Side-chain replacements in a minibinder against a Vulcanisaeta KaiB domain-containing protein

An exposed strand edge needs backbone hydrogen-bond partners, while a helix bearing both nonpolar and charged side chains needs a surface that matches its shape and chemistry. A site on the KaiB domain-containing protein from Vulcanisaeta posed both problems to a 63-residue minibinder. All structures and binding effects described here were computed, not measured in a laboratory.

Target sequence: MAKIMIIITSKWDYLKDQLDALCTQVLKAGINCEIKSYDEPEAMKFIIRYGINNGMVRIPQIYIIDNDKVRQVKYRVTNDLKLVIDDFNNPNQ

Starting binder sequence: GKIFELNIDDLPDQGIHRFTVIITTGDKRLSRIYRTPYVEDEDEKFDATLEVFLKAARKFNAL

Computed backbone of the complex, before any changes:
């Protein structure tokens, strides 16, 4: 298991259950997964280093760390508040 | 989800870094401006930025 997913959420994130499910899903695929709150110092370091886009920070943020390379996983939220992951397949992408 | 507006203005002519932080979720909103002494060292700037954003997050969580 060479990859780790980091999910940065908040105490009040309405997507929390779906983020937990995502963590469970990637663990089945052999990817370690950690969920952190944005107000933890380690999580905030990630946000400052990688997670500001045009002066904007959106929560949650999802990262994959692979051999010290950090990639942000894109997602969207539908009008009925469902989390949709664009792509986090790692073998060929 | 939460939306943060996080702007950092490096203002060496004024001797400061200015941080504009707006945190919005549902029915709660925090808007704050923080100023720290200008520093050229990137590690010191990172530490100052971290302290400001953590302070803003703690204030927002207390709302």
């Amino acid at each position: 298991m060479a990859k780790i997913m980091i999910i940065i959420t908040s105490k009040w994130d309405y997507l929390k259950d779906q983020l937990d499910a995502l963590c469970t899903q990637v663990l089945k695929a052999g990817i370690n997964c950690e969920i952190k709150s944005y107000d933890e110092p380690e999580a905030m370091k990630f946000i400052i280093r990688y997670g500001i886009n045009n002066g904007m920070v959106r929560i949650p943020q999802i990262y994959i760390i692979d051999n010290d390379k950090v990639r942000q996983v894109k997602y969207r939220v539908t009008n009925d508040l469902k989390l949709v992951i664009d792509d986090f397949n790692n073998p060929n992408q | 989800g939460k939306i943060f507006e996080l702007n950092i203005d490096d203002l060496p002519d004024q001797g400061i870094h200015r941080f504009t932080v707006i945190i919005t979720t549902g029915d709660k909103r925090l808007s704050r401006i923080y100023r720290t002494p200008y520093v050229e060292d990137e590690d010191e700037k990172f530490d100052a930025t971290l302290e400001v954003f953590l302070k803003a997050a703690r204030k927002f969580n207390a709302l």

In the starting model, binder Lys2, Phe4 and Leu6, on the first strand, formed backbone hydrogen bonds with target Ile59, Val57 and Gly55, respectively. The binder's helix lay across the target's helix around Met44 and Ile48 and reached the loop carrying Tyr38 and Asp39. Each mutant was made from, and compared with, the best design so far.

The binder bearing F4M was predicted to outperform the starting design. Like phenylalanine, methionine rested against target Tyr38 and Val57 and kept the backbone bond to Val57. These unchanged contacts did not explain the gain, although a slimmer, nonaromatic side chain may have fitted more easily. The replacement was carried forward.

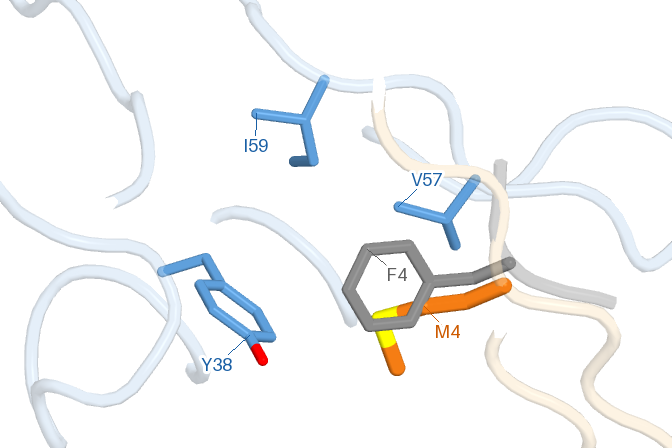
F4M beside target Tyr38, Val57 and Ile59, with the old side chain in gray, the new one in orange and target residues in blue. Dashes in these pictures mark polar contacts in a single prediction; the text counts only contacts that most of the models share.

With F46D, predicted binding weakened sharply, and the mutant was set aside. Phe46, on the binder's helix, had covered target Lys45, Ile48 and Arg49, whereas the mutant could not be placed reliably. Despite their positive charges, the lysine and arginine probably offered mainly their hydrocarbon stems, which suit a ring better than a small carboxylate.

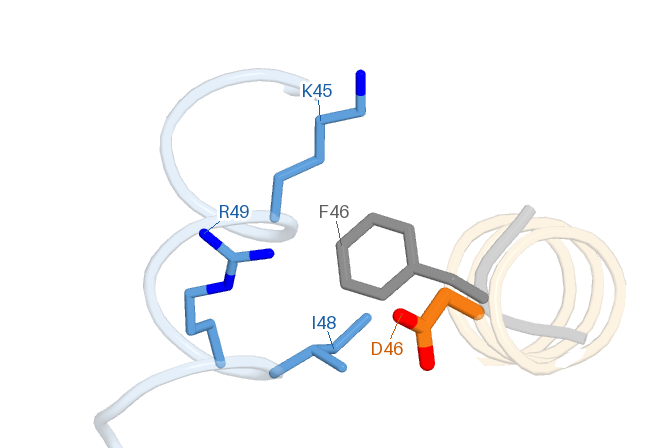
F46D with target Lys45, Ile48 and Arg49.

With L54R installed, the design proved a far inferior binder in the prediction, so leucine stayed. Leu54, on the binder's helix, had nestled against target Asp39, Pro41 and Met44. No dependable structure emerged for arginine, but burying a long, charged side chain presumably cost more than any attraction to Asp39 could repay.

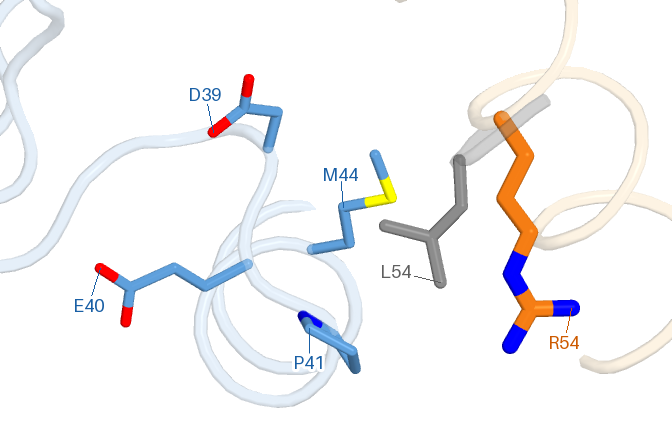
L54R with target Asp39, Glu40, Pro41 and Met44.

The model suggested that N61K left affinity for the target much lower than before. Near the end of the binder's helix, Asn61 had contacted target Trp12 and hydrogen-bonded to Tyr38 and Asp39. The mutant's binding geometry was uncertain, but lysine, which only donates hydrogen bonds, may have been a poor substitute for a neutral amide that also accepts them. Asparagine was retained.

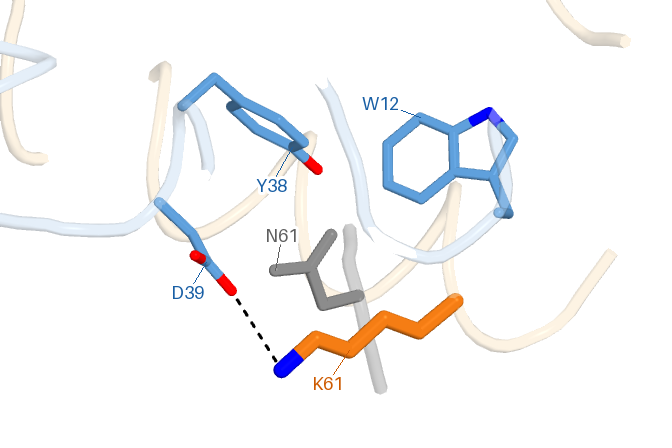
N61K with target Trp12, Tyr38 and Asp39.

Once K2L was introduced, the modelled interaction strengthened. Binder Lys2 had leaned on target Trp12, while leucine also engaged Ser10, Tyr38 and Ile59 and preserved the backbone bond to Ile59. Binder Ala57 and Asn61 gained backbone hydrogen bonds to target Tyr38 and Lys11, respectively. A compact nonpolar side chain appeared to suit this partly aromatic patch, and K2L joined F4M in the best design so far.

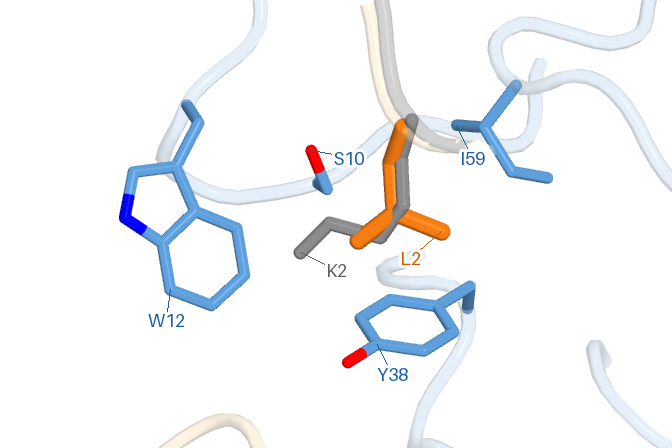
K2L with target Ser10, Trp12, Tyr38 and Ile59.

Introducing F53L gave an improvement in computed binding, and it too was kept. Leucine met target Met44 and Ile48 from the binder's helix, just as phenylalanine had. Elsewhere, binder Met4 lost contact with target Tyr38, and binder Leu6 with target Ile52. Added contacts therefore could not explain the gain, which may have come from relief of crowding.

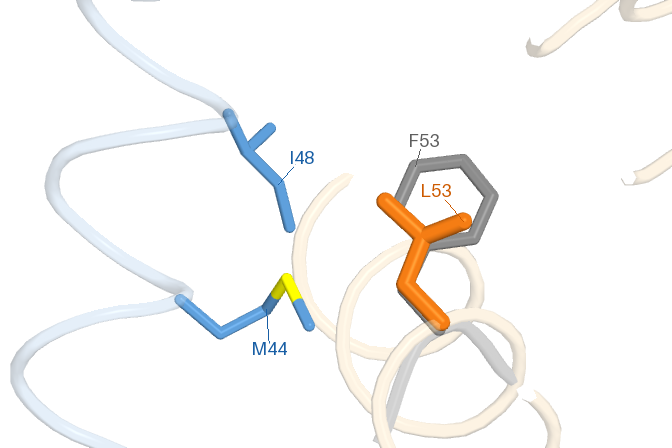
F53L with target Met44 and Ile48.

The binder bearing L53W was predicted to underperform the best design so far by a wide margin. Tryptophan stayed against target Met44 but exchanged Ile48 for Ile52 and Val57, while binder Met4 gained target Tyr38 and Ile47. The bulky indole plausibly distorted the fit between the helices despite the extra contacts, in keeping with the preference for leucine over phenylalanine. Leu53 remained.

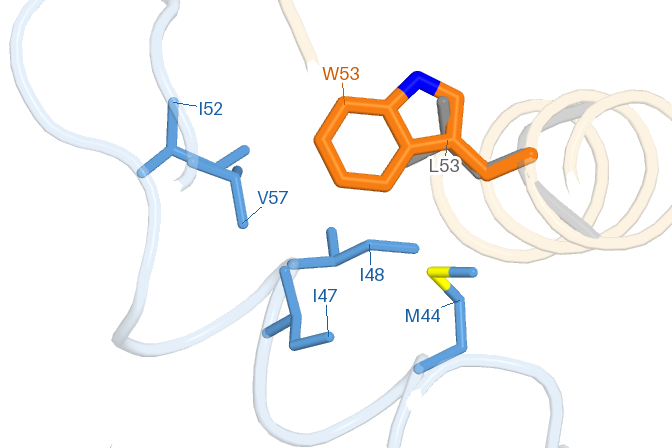
L53W with target Met44, Ile47, Ile48, Ile52 and Val57.

With E5R, predicted binding held roughly steady. Glu5, on the binder's first strand, had lain against target Met56. Arginine only grazed Gly55 and Met56, and binder Ile3 took up contact with that methionine. Tolerance of the reversal suggested that charge mattered little here, and the replacement was not adopted.

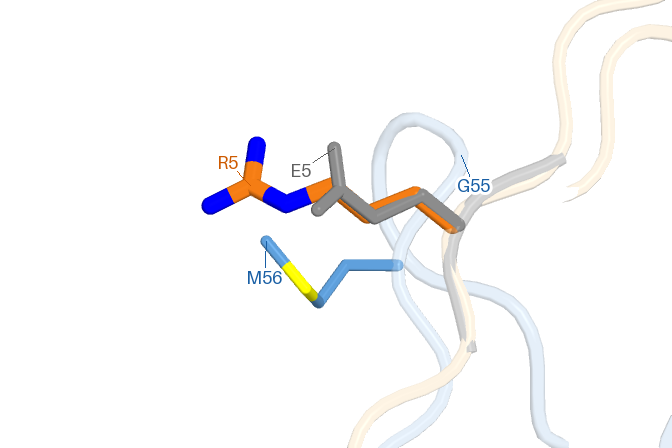
E5R with target Gly55 and Met56.

With G1M installed, the design was modelled as an essentially equivalent binder. The binder's terminal glycine had only brushed target Tyr14 and Ile59, whereas methionine settled against target Arg58 and Tyr75. Contacts made by a mobile chain end may have been worth little, and glycine was kept.

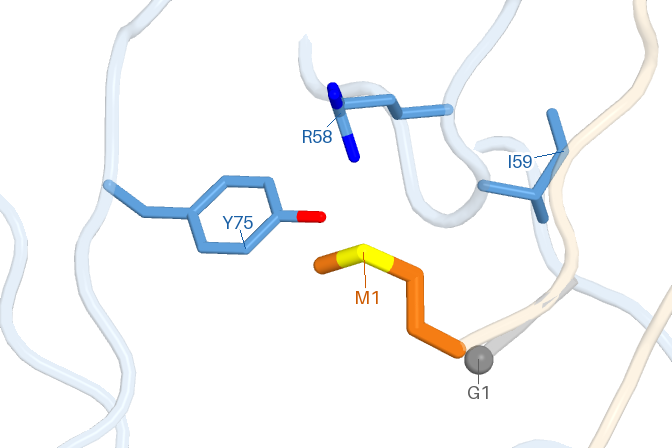
G1M with target Arg58, Ile59 and Tyr75.

The model suggested that R58Y left affinity about where it was. The binder's own Arg58, in its helix, had made only glancing contact with target Asp39 and Pro41, and tyrosine found no lasting partner on the target. The side chain seemed peripheral to the interface, and the mutant was not pursued.

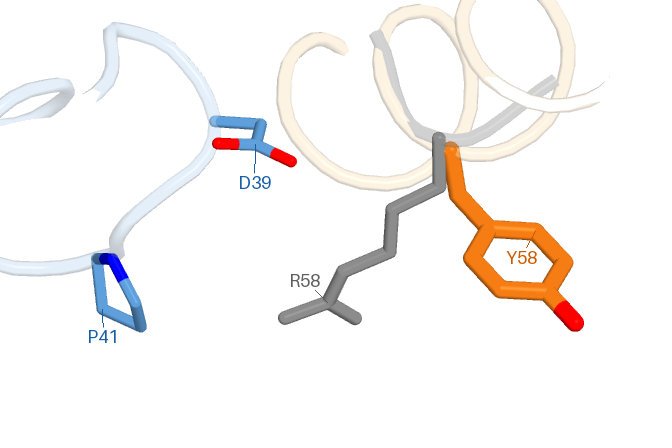
R58Y with target Asp39 and Pro41.

Once R58P was introduced, the computed interaction weakened, so arginine stayed. Proline likewise made no persistent target contact, and binder Met4 shifted from target Met44 to Tyr38. Because tyrosine had been tolerated, the likely cause lay in the backbone: proline lacks the amide hydrogen needed for helical hydrogen bonding and could have disturbed the segment carrying binder Ala57 and Asn61.

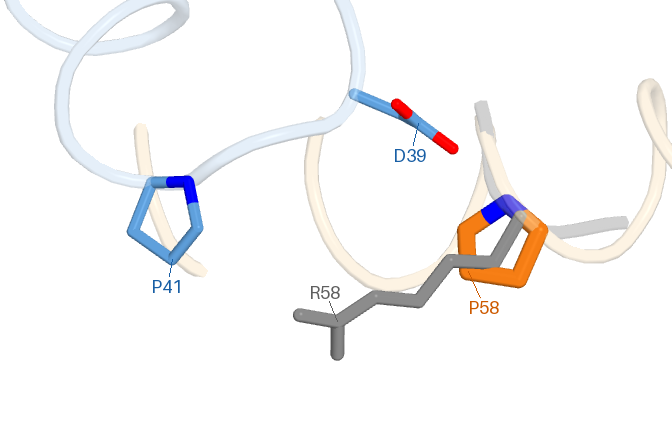
R58P with target Asp39 and Pro41.

Introducing M4I gave no appreciable shift in predicted binding. Isoleucine maintained both the packing and the backbone bond with target Val57, while trading target Met44 for Tyr38. Either aliphatic side chain apparently served this strand position, where phenylalanine had done less well. Methionine was retained.

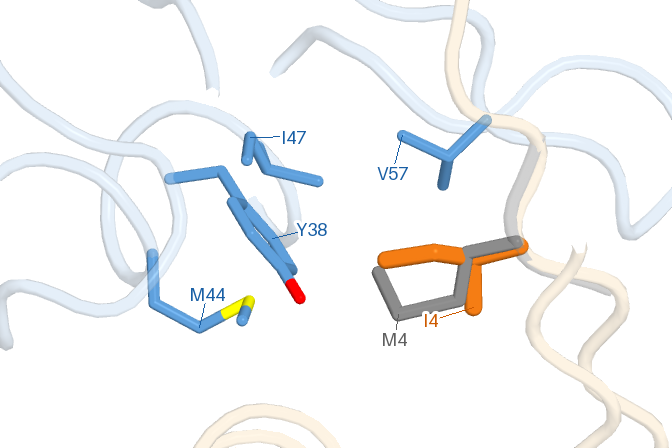
M4I with target Tyr38, Met44, Ile47 and Val57.

The binder bearing L2K, a return to the starting residue, was predicted to underperform the best design so far. Lysine kept target Tyr38 and Ile59, including the backbone bond, but lost Ser10 and Trp12, and binder Met4 parted from target Met44. This supported the inference that leucine filled the patch more completely, and Leu2 stayed.

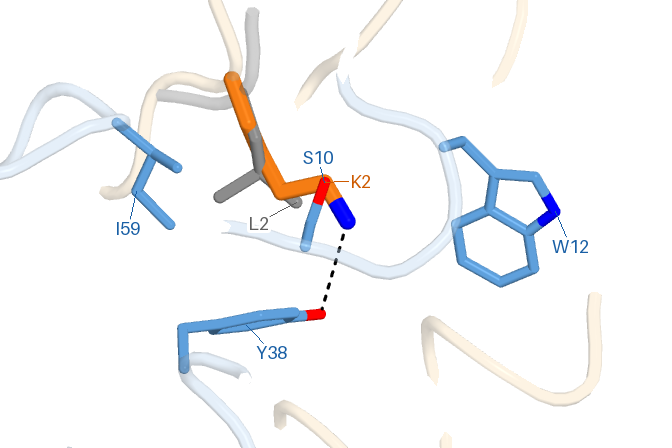
L2K with target Ser10, Trp12, Tyr38 and Ile59.

With I3E, modelled binding held about steady. Ile3, on the binder's first strand, had only skimmed target Met56, Val57 and Arg58. Glutamate lay against Met56 and Arg58 and formed a salt bridge with the latter. The cost of stripping water from the charges may have offset their attraction, and the replacement was not kept.

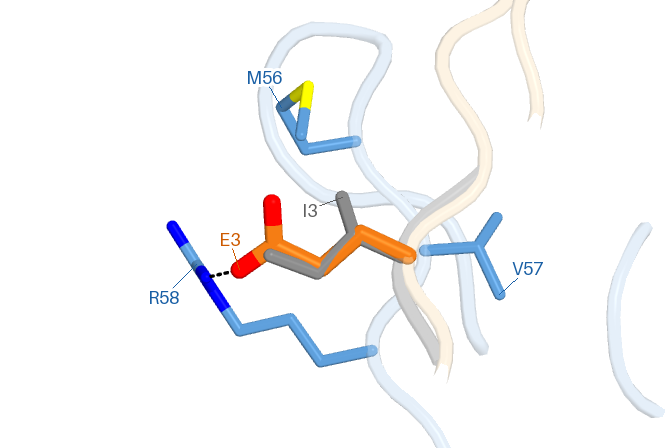
I3E with target Met56, Val57 and Arg58.

With L30I installed, the design came out as a comparable binder in the calculation. Neither residue, on the binder's third strand, had sustained contact with the target, so this conservative exchange presumably left the interface undisturbed. Leucine remained.

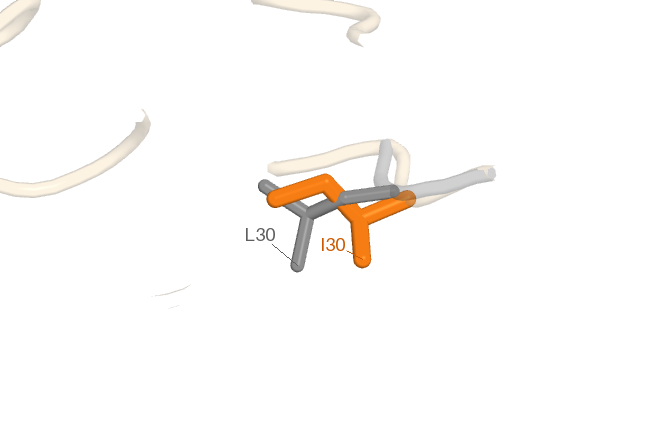
L30I, with no target residue close enough to be drawn.

The model suggested that E5D left affinity essentially unchanged. The shorter acid gave up firm contact with target Met56, touching it and Gly55 only lightly, while binder Ile3 gained target Met56 and Arg58. As with arginine, the neighbouring residue may have compensated. Glu5 was retained in the binder.

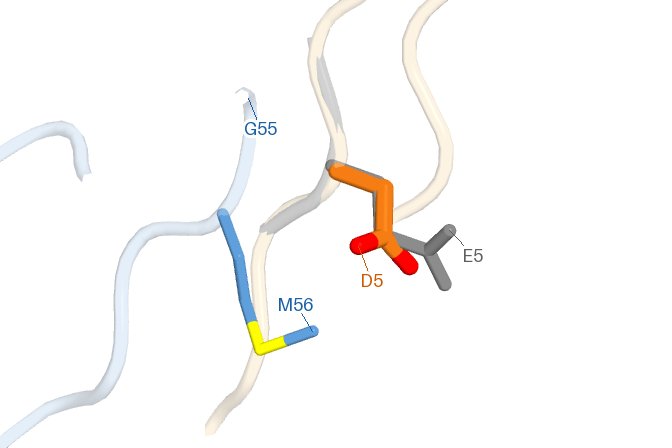
E5D with target Gly55 and Met56.

Once I3F was introduced, the predicted interaction persisted largely unaltered. Phenylalanine rested on target Met56, which isoleucine had scarcely reached. Since branched, acidic and aromatic residues all fared alike, this binder position appeared permissive, and isoleucine stayed.

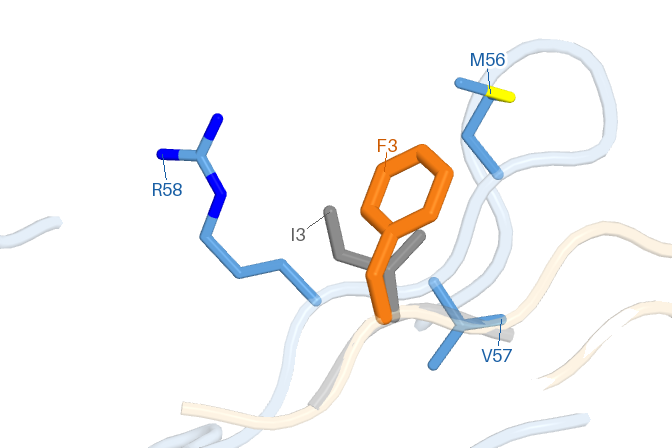
I3F with target Met56, Val57 and Arg58.

Introducing N61Q produced no clear shift in computed binding. Glutamine preserved the backbone bond to target Lys11, the contact with Trp12 and the hydrogen bond to Tyr38, but lay against Asp39 without hydrogen-bonding to it. Set beside the lysine result, this suggested that a neutral amide mattered more than the Asp39 bond itself. Asparagine was kept.

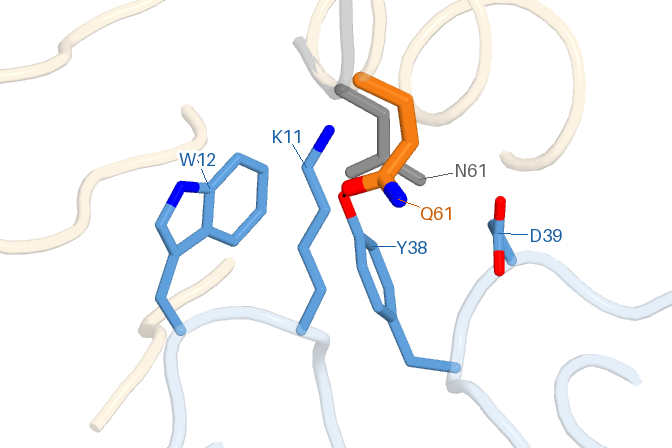
N61Q with target Lys11, Trp12, Tyr38 and Asp39.

The best design overall combined K2L, F4M and F53L. It was predicted to bind far better than the starting design, and its interface was modelled with confidence.

Final binder sequence: GLIMELNIDDLPDQGIHRFTVIITTGDKRLSRIYRTPYVEDEDEKFDATLEVLLKAARKFNAL

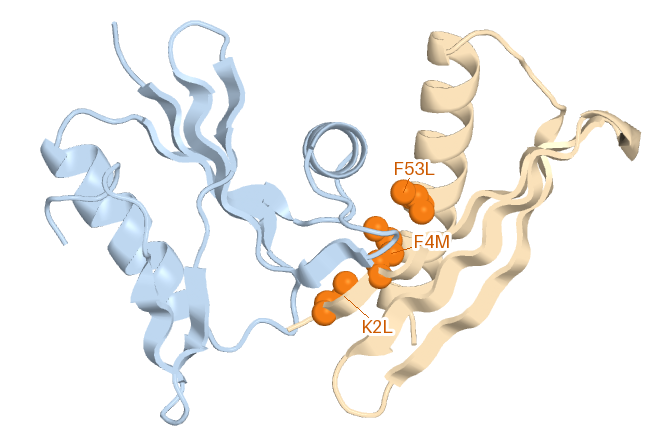
The whole final complex, with the target in pale blue, the binder in pale orange and the side chains that differ from the start as orange spheres.

The predictions favored a binder whose first strand paired with the target's backbone at Gly55, Val57 and Ile59. On that strand they preferred leucine to lysine at position 2, facing target Trp12 and Tyr38, and methionine or isoleucine at position 4, facing target Val57. On the binder's helix they favored a nonpolar face over target Met44 and Ile48, with phenylalanine at 46 and leucine at 53 and 54, followed by an amide at 61 to hydrogen-bond with target Tyr38. Binder Thr49, Leu50 and Ala57 completed that face, and binder Thr25, Lys28 and Phe60 contacted target Trp12, although none of these was varied.

The replacements tried at binder positions 1, 3, 5 and 30 made little predicted difference, even when they added contacts. What the predictions disfavored was charge in place of the nonpolar residues at 2, 46 and 54, lysine at 61, aromatic bulk at 53, and proline within the helix at 58.